# Mutating a Nanobody Against a MerR-Type Domain

The target was an HTH merR-type domain-containing protein from an Omnitrophica bacterium. Its binding site was mostly helical, with polar and hydrophobic side chains bordered by several arginines.

Target sequence: MQKGNLLTSQEIVRKFRITYQTLCHYTNIGLLNVTRKESNKRFYNERDIARRLKKIRQLREKDYSLKSILNEL

Starting nanobody: EVQLVESGGGLVQPGGSLRLSCAASGRITDDYTMGWFRQAPGQEREFVALISWLDGSTDYSDSAKGRFTISRDNAKNTVYLQMNSLKPEDTGVYFCAAANVLSMSEQYWGQGTQVTVSS

Here is the predicted structure of the unmutated complex.
Amino acid sequence: MQKGNLLTSQEIVRKFRITYQTLCHYTNIGLLNVTRKESNKRFYNERDIARRLKKIRQLREKDYSLKSILNEL
Amino acid sequence: EVQLVESGGGLVQPGGSLRLSCAASGRITDDYTMGWFRQAPGQEREFVALISWLDGSTDYSDSAKGRFTISRDNAKNTVYLQMNSLKPEDTGVYFCAAANVLSMSEQYWGQGTQVTVSS
Repeated sequence: MQKGNLLTSQEIVRKFRITYQTLCHYTNIGLLNVTRKESNKRFYNERDIARRLKKIRQLREKDYSLKSILNEL
Repeated sequence: EVQLVESGGGLVQPGGSLRLSCAASGRITDDYTMGWFRQAPGQEREFVALISWLDGSTDYSDSAKGRFTISRDNAKNTVYLQMNSLKPEDTGVYFCAAANVLSMSEQYWGQGTQVTVSS
């Protein structure tokens, strides 16, 4: 069980320099997980998001498709 | 190089409806997701609705679900937001946005259109 800071989507966008649309797309296709949803806000675990985004960036730099990246997570 | 122009905002009474439009110029490919965000004074810009250009799939904030509908017209490069059952809490500037979801950082914003819900 991972513990750590919960960040809103907007905080993730600012901290990790990812567009809101891409954050939502990655979430919708299963590359990223929402830890908690409250009213109209999604919250992500900071450590989990940092790990997953690092891996996604590395594989995107090698021209992996998002579908291929999903298989590697 | 994608330019976005919003329209359709205005003053409306609670319970009323508005339809926002966002016309995109430039190339919108299947890798784009477009959407609507809003910002009230003193608050951060918040997500309202998204639509994928690839398959038309949509996503809504909890506050928008059941009241707002995002749609698109690919031939006109235009995205719409139908807003029903409007509440004073929906007041704010509504921004259209487009992002290439193969990129973590490529995005474009419109200048915004004001929506005011007041009795």

All structures and changes in binding came from computation, not from experiment. Numbering is sequential along each chain and follows no antibody scheme. A script made each variant from the incumbent, the best design so far. Mutated residues always belong to the binder, and the partners they touched to the target.

## 1. A99N and M104Y

In CDR3, Ala99 rested against Thr19 and Gln21. Met104 lay among Ile18, Tyr26, Leu53, Ile56 and Arg57, its backbone hydrogen-bonded to that of Thr19. Following A99N and M104Y, the target was predicted to be bound far worse than by the incumbent. No reliable pose emerged. Both replacements were bulkier, and a rigid tyrosine may not have fitted where flexible methionine did.

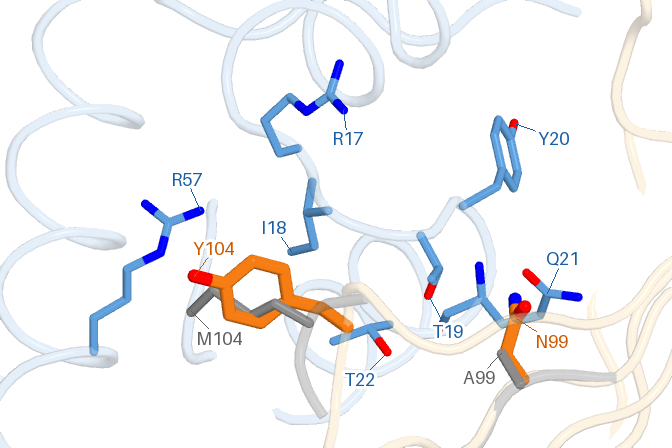
M104Y and A99N overlaid on the earlier pose near target Ile18, Thr19 and Gln21, with old side chains gray, new ones orange and target residues blue. Throughout, dashed lines are the polar contacts of just the one model drawn; the text counts only contacts that most of the models share.

## 2. D59Y, S103I and S105N

Asp59 in CDR2 formed a salt bridge with Arg42. In CDR3, the Ser103 backbone hydrogen-bonded to Thr22, while Ser105 grazed Arg17 and Thr19. Together the mutations seemed to diminish predicted affinity, and the incumbent stayed. The new contacts were uncertain, although removing the negative charge opposite target Arg42 was a plausible cost.

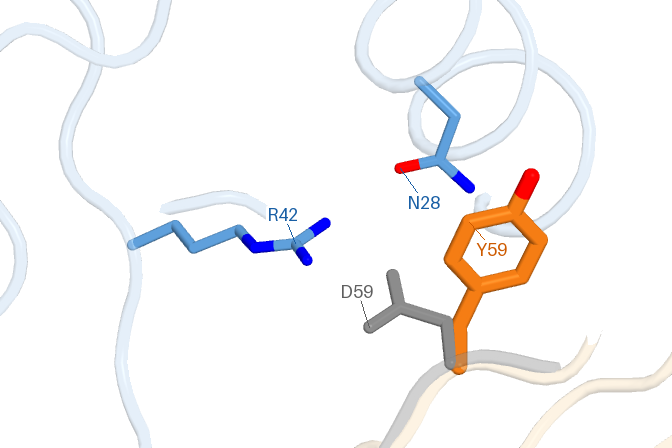
D59Y overlaid on the earlier pose, beside target Asn28 and Arg42.

## 3. S103D and M104E

Acidic residues replaced Ser103, bonded to Thr22, and Met104, lodged in the pocket around Ile18 and Tyr26. Under these mutations, computed binding was far worse. The variant could not be placed with confidence. Despite the target arginines nearby, burying a carboxylate among hydrophobic side chains probably cost more than charge attraction could repay.

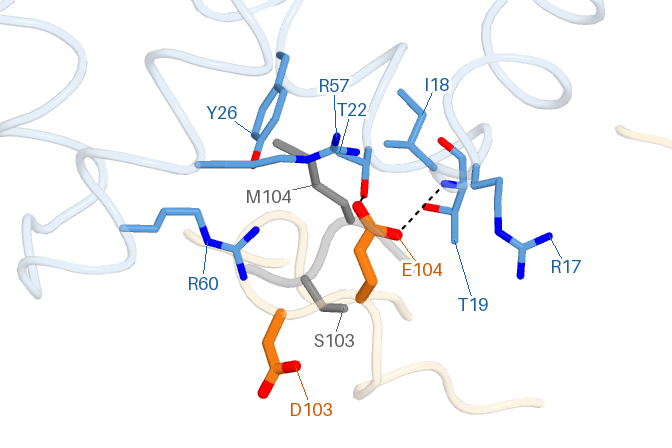
M104E and S103D with target Ile18, Tyr26, Arg57 and Arg60.

## 4. A98Y, A99H and V101S

In CDR3, Ala98 brushed Gln21, Ala99 met Thr19 and Gln21, and Val101 lay against Gln21, Thr22 and His25. The variant was modelled as binding far less tightly than the incumbent. Its position was unresolved. The new rings may have crowded target Gln21, while serine offered less nonpolar surface than valine.

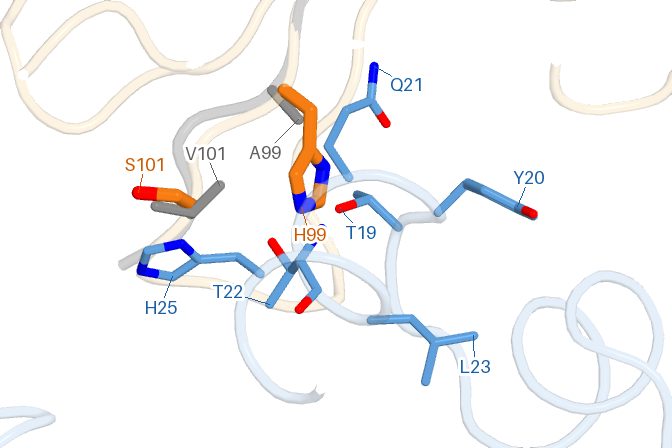
V101S and A99H superimposed on the earlier pose, near target Thr19, Gln21 and His25.

## 5. T33V and W53L

Thr33 in CDR1 leaned on Gln21, whereas Trp53 in CDR2 had no lasting target contact. The predicted effect of T33V and W53L was much weaker binding. No dependable complex was obtained. Valine kept threonine's branched shape but lacked its hydroxyl, and leucine removed a large ring, yet the old contacts did not explain so large a loss.

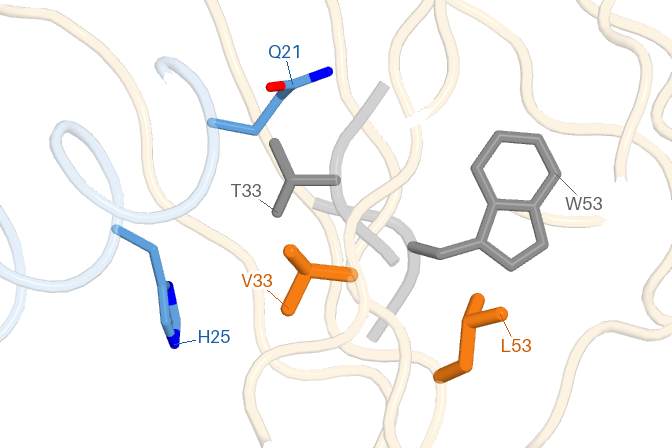
T33V and W53L with target Gln21 and His25.

## 6. V101P, S105D and Q107R

Val101 touched Gln21, Thr22 and His25, Ser105 skimmed Arg17 and Thr19, and Gln107, farther along CDR3, rested on Thr19. The combination was likely a major setback. With no credible pose, the cause could only be inferred: proline restricts the backbone and removes its amide hydrogen, and arginine added positive charge near a basic surface.

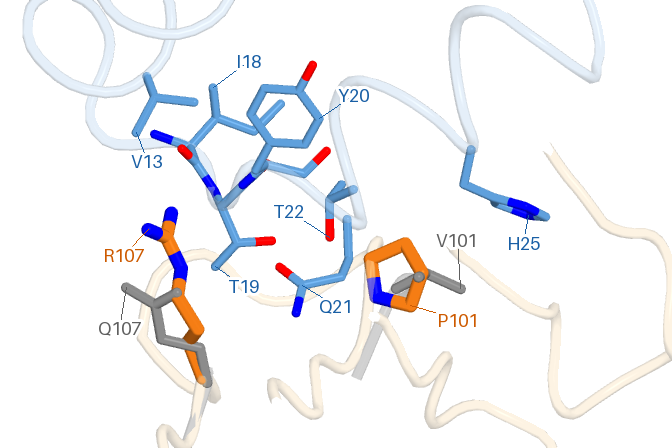
V101P and Q107R overlaid on the earlier pose, near target Thr19, Thr22 and His25.

## 7. S103Y and S105E

Ser103 held Thr22 through its backbone, and Ser105 only just reached Arg17 and Thr19. Following S103Y and S105E, the target was predicted to be bound better, and this variant became the incumbent.

Glu105 now lay against target Arg17, while Tyr103 lost the backbone bond and merely brushed Thr22 and Arg60. Elsewhere, binder Thr33 exchanged its packing on Gln21 for hydrogen bonds and gained contact with His25. Binder Leu50 no longer packed against Gln21, nor binder Ala99 against Thr19. A long acidic side chain plausibly suited the site's basic rim, but neither mutation was tested alone.

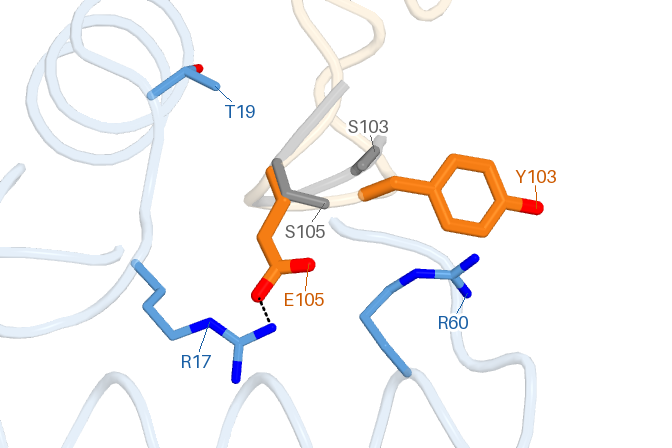
S105E and S103Y with target Arg17, Thr19 and Arg60.

## 8. A99G and V101I

In the new incumbent, Ala99 touched Gln21, and Val101 sat against Thr22, His25 and Leu66 with its backbone bonded to Tyr26. A99G and V101I appeared to diminish predicted affinity sharply. The variant had no well-defined pose. Glycine may have loosened the loop, or isoleucine's extra carbon may have overfilled a close fit.

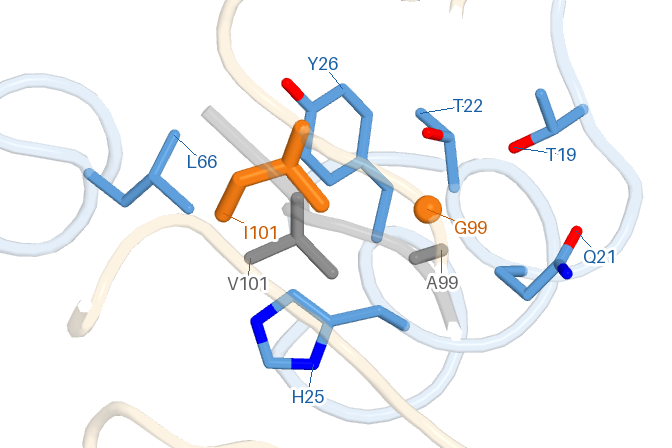
V101I and A99G with target Gln21, His25, Tyr26 and Leu66.

## 9. L50I and A98P

Leu50 in CDR2 contacted Cys24, and Ala98 lay at the edge of Gln21. Under L50I and A98P, modelled binding was much worse. New contacts could not be assigned. Proline may have distorted the strand leading into CDR3, though an effect of isoleucine's different branching could not be excluded.

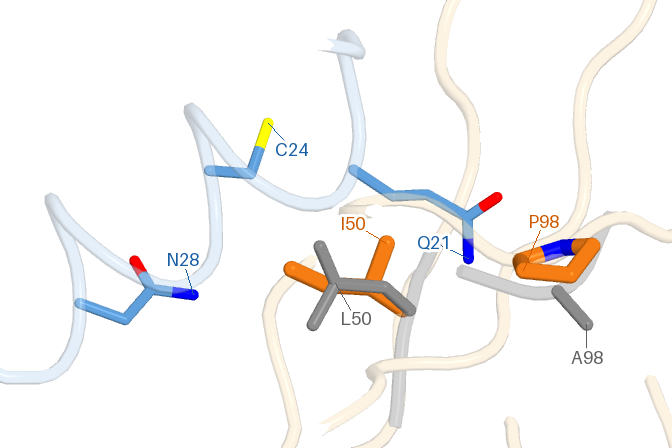
L50I and A98P laid onto the earlier pose, with target Gln21, Cys24 and Asn28.

## 10. L50S and A99S

Serines replaced Leu50, which lay against Cys24, and Ala99, which lay against Gln21. The resulting complex was predicted to hold together more tightly, and both mutations passed into a new incumbent.

Ser99 kept the Gln21 contact and added a hydrogen bond to target Thr19, whereas Ser50 only grazed Gln21. A hydroxyl on a small side chain probably suited the polar surroundings of position 99, although removing bulk at position 50 may also have helped.

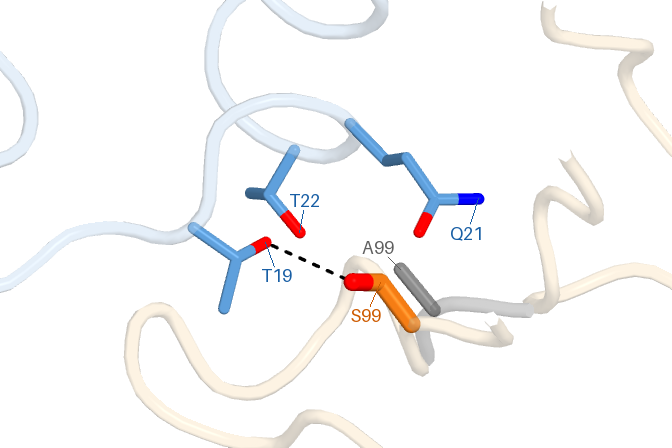
A99S with target Thr19, Gln21 and Thr22.

## 11. V101L and Q107R

Val101 still nestled against Thr22, His25 and Leu66, while Gln107 touched Thr19 and now hydrogen-bonded to Gln21. The expected effect of V101L and Q107R was far weaker binding. No trustworthy pose resulted. Leucine reaches farther than valine, and arginine's side chain cannot accept a hydrogen bond as glutamine's can, so either might have spoiled the fit.

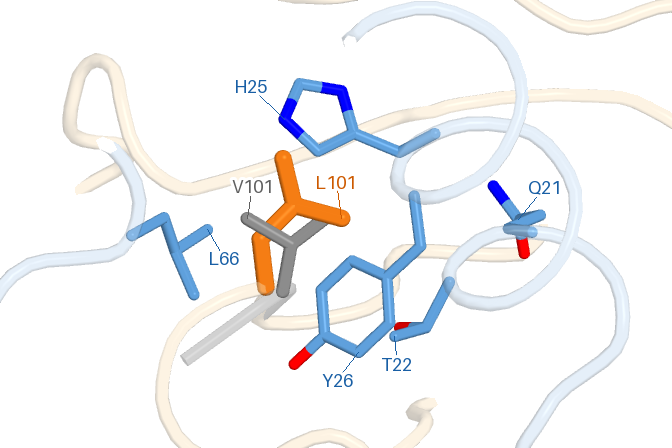
V101L overlaid on the earlier pose, among target Thr22, His25 and Leu66.

## 12. M104R and E105Q

Met104 filled the hydrophobic pocket, and Glu105 by now formed salt bridges with Arg17 and Arg57. M104R with E105Q was likely a severe setback. The binding geometry was left uncertain. The pair removed a negative charge and introduced a positive one near target Arg57, which probably harmed both burial and electrostatics.

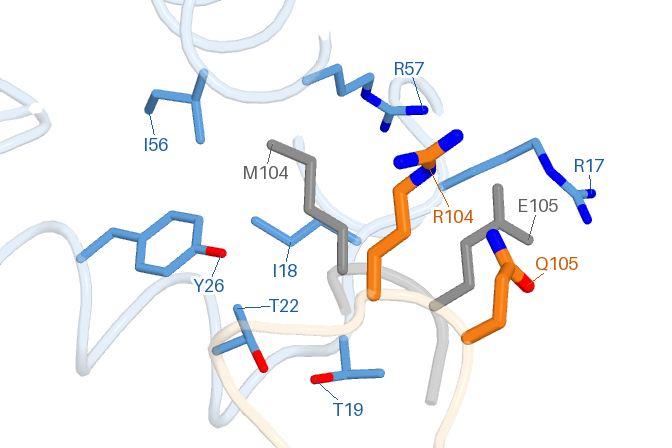
M104R and E105Q superimposed on the earlier pose, near target Arg17, Tyr26 and Arg57.

## 13. S50Y, S99G and Q107Y

Ser50 brushed Gln21, Ser99 hydrogen-bonded to Thr19, and Gln107 hydrogen-bonded to Gln21. Following these mutations, the target was expected to be bound far worse than by the incumbent. The variant found no convincing placement. It lacked the hydroxyl and amide that had made those bonds, and the tyrosines may have been too large to accommodate.

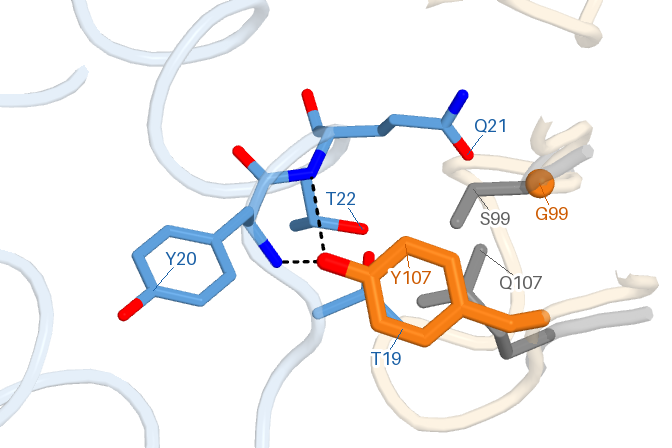
Q107Y and S99G with target Thr19, Tyr20 and Gln21.

## 14. M34L and S52T

Met34 in CDR1 scarcely met Gln21, and Ser52 in CDR2 was similarly marginal to His25. M34L and S52T seemed to reduce computed affinity greatly. No firm pose was found, and such light contacts did not explain the result. Because the residue at position 34 usually points into a nanobody's core, altered loop support was one possibility.

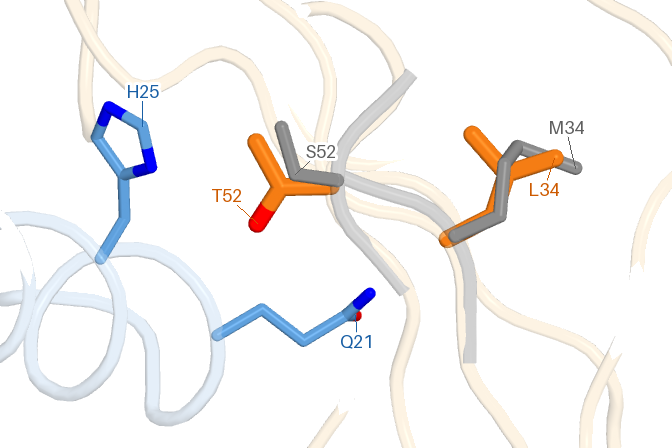
S52T and M34L laid onto the earlier pose, with target Gln21 and His25.

## 15. D59T and S99G

Asp59 paired with Arg42 and hydrogen-bonded to Asn28, while Ser99 engaged Thr19 and Gln21. Under D59T and S99G, predicted binding was far worse. The interface could not be defined. Threonine could not supply the salt bridge, but every variant carrying Gly99 had fared badly, so the loss could not be assigned to position 59 alone.

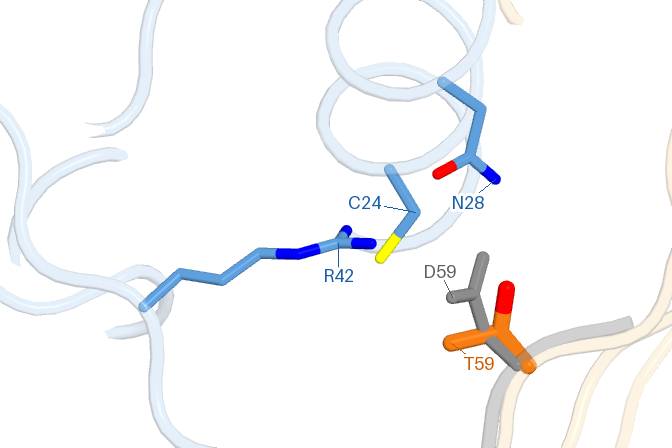
D59T overlaid on the earlier pose, near target Cys24, Asn28 and Arg42.

## 16. M34Y, V101H and M104H

Met34 skimmed Gln21, Val101 lay against Thr22, His25 and Leu66, and Met104 occupied the pocket beside Ile18 and Tyr26. The variant's complex was computed to be far less tight than the incumbent's. Its arrangement remained in doubt. Polar histidine rings were probably poor substitutes for nonpolar side chains, and Tyr34 may have strained the binder's core.

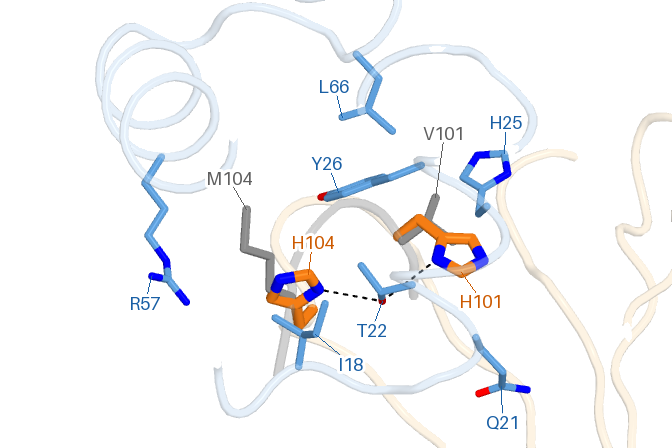
M104H and V101H with target Ile18, His25, Tyr26 and Leu66.

## 17. A98R and E106R

Ala98 and Glu106, both in CDR3, made glancing contact with Gln21 and Thr19, respectively. The modelled effect of the arginines was that binding became much weaker. No reliable contacts could be read. Little direct contact had been at stake, which suggested crowding within the loop or repulsion from the arginine-rich site.

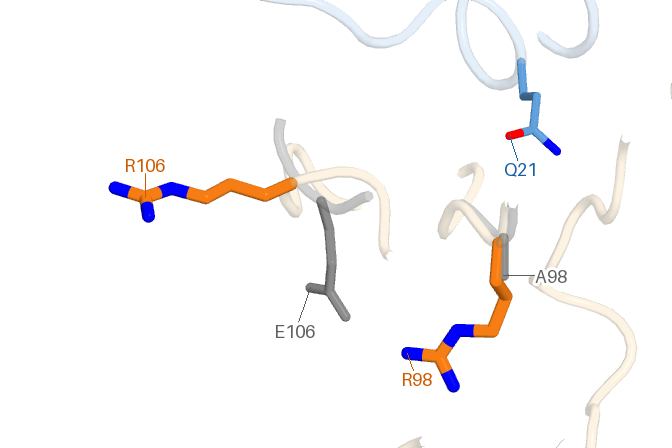
E106R and A98R superimposed on the earlier pose, with target Gln21.

## 18. G35V, S50N and E105D

Gly35 in CDR1 and Ser50 both lay just within reach of Gln21, while Glu105 bridged Arg17 and Arg57. These mutations were likely a large setback. The pose was again undetermined. Aspartate kept the charge but shortened its reach, and the larger residues at positions 35 and 50 may have encroached on target Gln21.

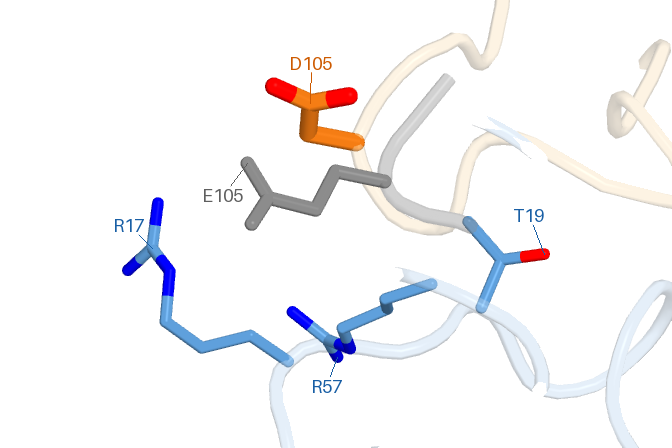
E105D overlaid on the earlier pose, near target Arg17, Thr19 and Arg57.

## 19. T33V, W53L and L54K

Thr33 hydrogen-bonded to Gln21 and rested on His25, whereas Trp53 and Leu54 in CDR2 had no persistent target contact. Following T33V, W53L and L54K, the target was predicted to be bound better than by the incumbent, and all three were kept.

Val33 packed against Gln21 and His25 without threonine's hydrogen bonds, and binder Ser99 gained a hydrogen bond to Gln21. Neither Leu53 nor Lys54 steadily touched the target. T33V and W53L had fared far worse in variant 5, so the difference presumably lay in L54K, the intervening mutations, or both. Ser99 may have made the threonine hydroxyl dispensable, but the contacts did not settle the question.

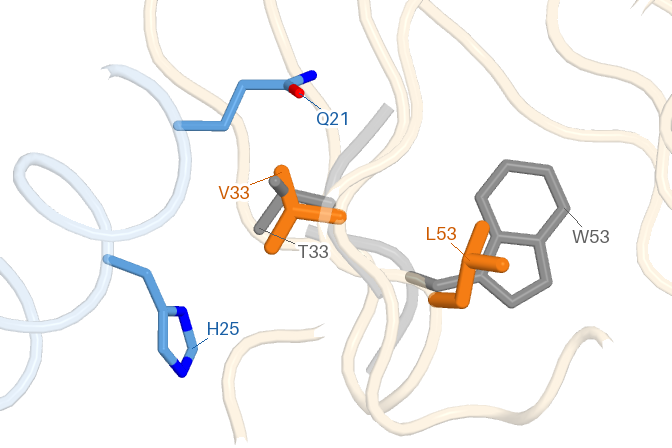
T33V and W53L with target Gln21 and His25.

## The resulting design and what the target favored

Variant 19 was the best design overall, with a confidently modelled interface and far better predicted binding than the start. It carried T33V, L50S, W53L, L54K, A99S, S103Y and S105E.

Final sequence: EVQLVESGGGLVQPGGSLRLSCAASGRITDDYVMGWFRQAPGQEREFVASISLKDGSTDYSDSAKGRFTISRDNAKNTVYLQMNSLKPEDTGVYFCAASNVLYMEEQYWGQGTQVTVSS

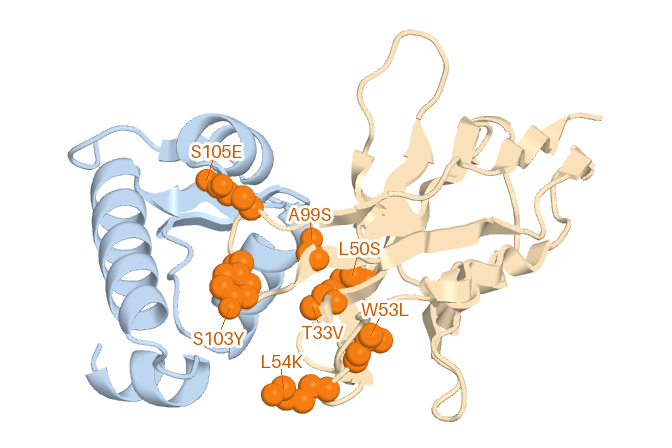
The final complex, with the target pale blue, the binder pale orange and side chains that differ from the start as orange spheres.

The predictions favored a CDR3 with a closely fitted nonpolar center. Flexible Met104 filled the pocket formed by target Ile18, Tyr26, Leu53, Ile56 and Arg57, compact Val101 met target Thr22, His25 and Leu66, and Leu102 lay against target Arg60 and Leu66. Target Thr19 and Gln21 were best served by neutral hydrogen-bonding partners, the binder's small Ser99 and its Gln107, with Val33 packed alongside.

Around this center, the predictions favored acids facing arginines: binder Glu105 opposite target Arg17 and Arg57, and binder Asp59 opposite Arg42. In the framework, Glu44 paired with target Arg14, Phe37 and Phe47 covered target Tyr20, and Asp62 bonded to target Asn40, although these positions, like Leu102, were never varied.

Because mutations always came in groups, each preference remained an inference. On that evidence, the predictions disfavored charges or rings at binder position 104, replacement of Val101 or Gln107, glycine or residues larger than serine at 99, bulk or proline at 98, and new arginines in CDR3.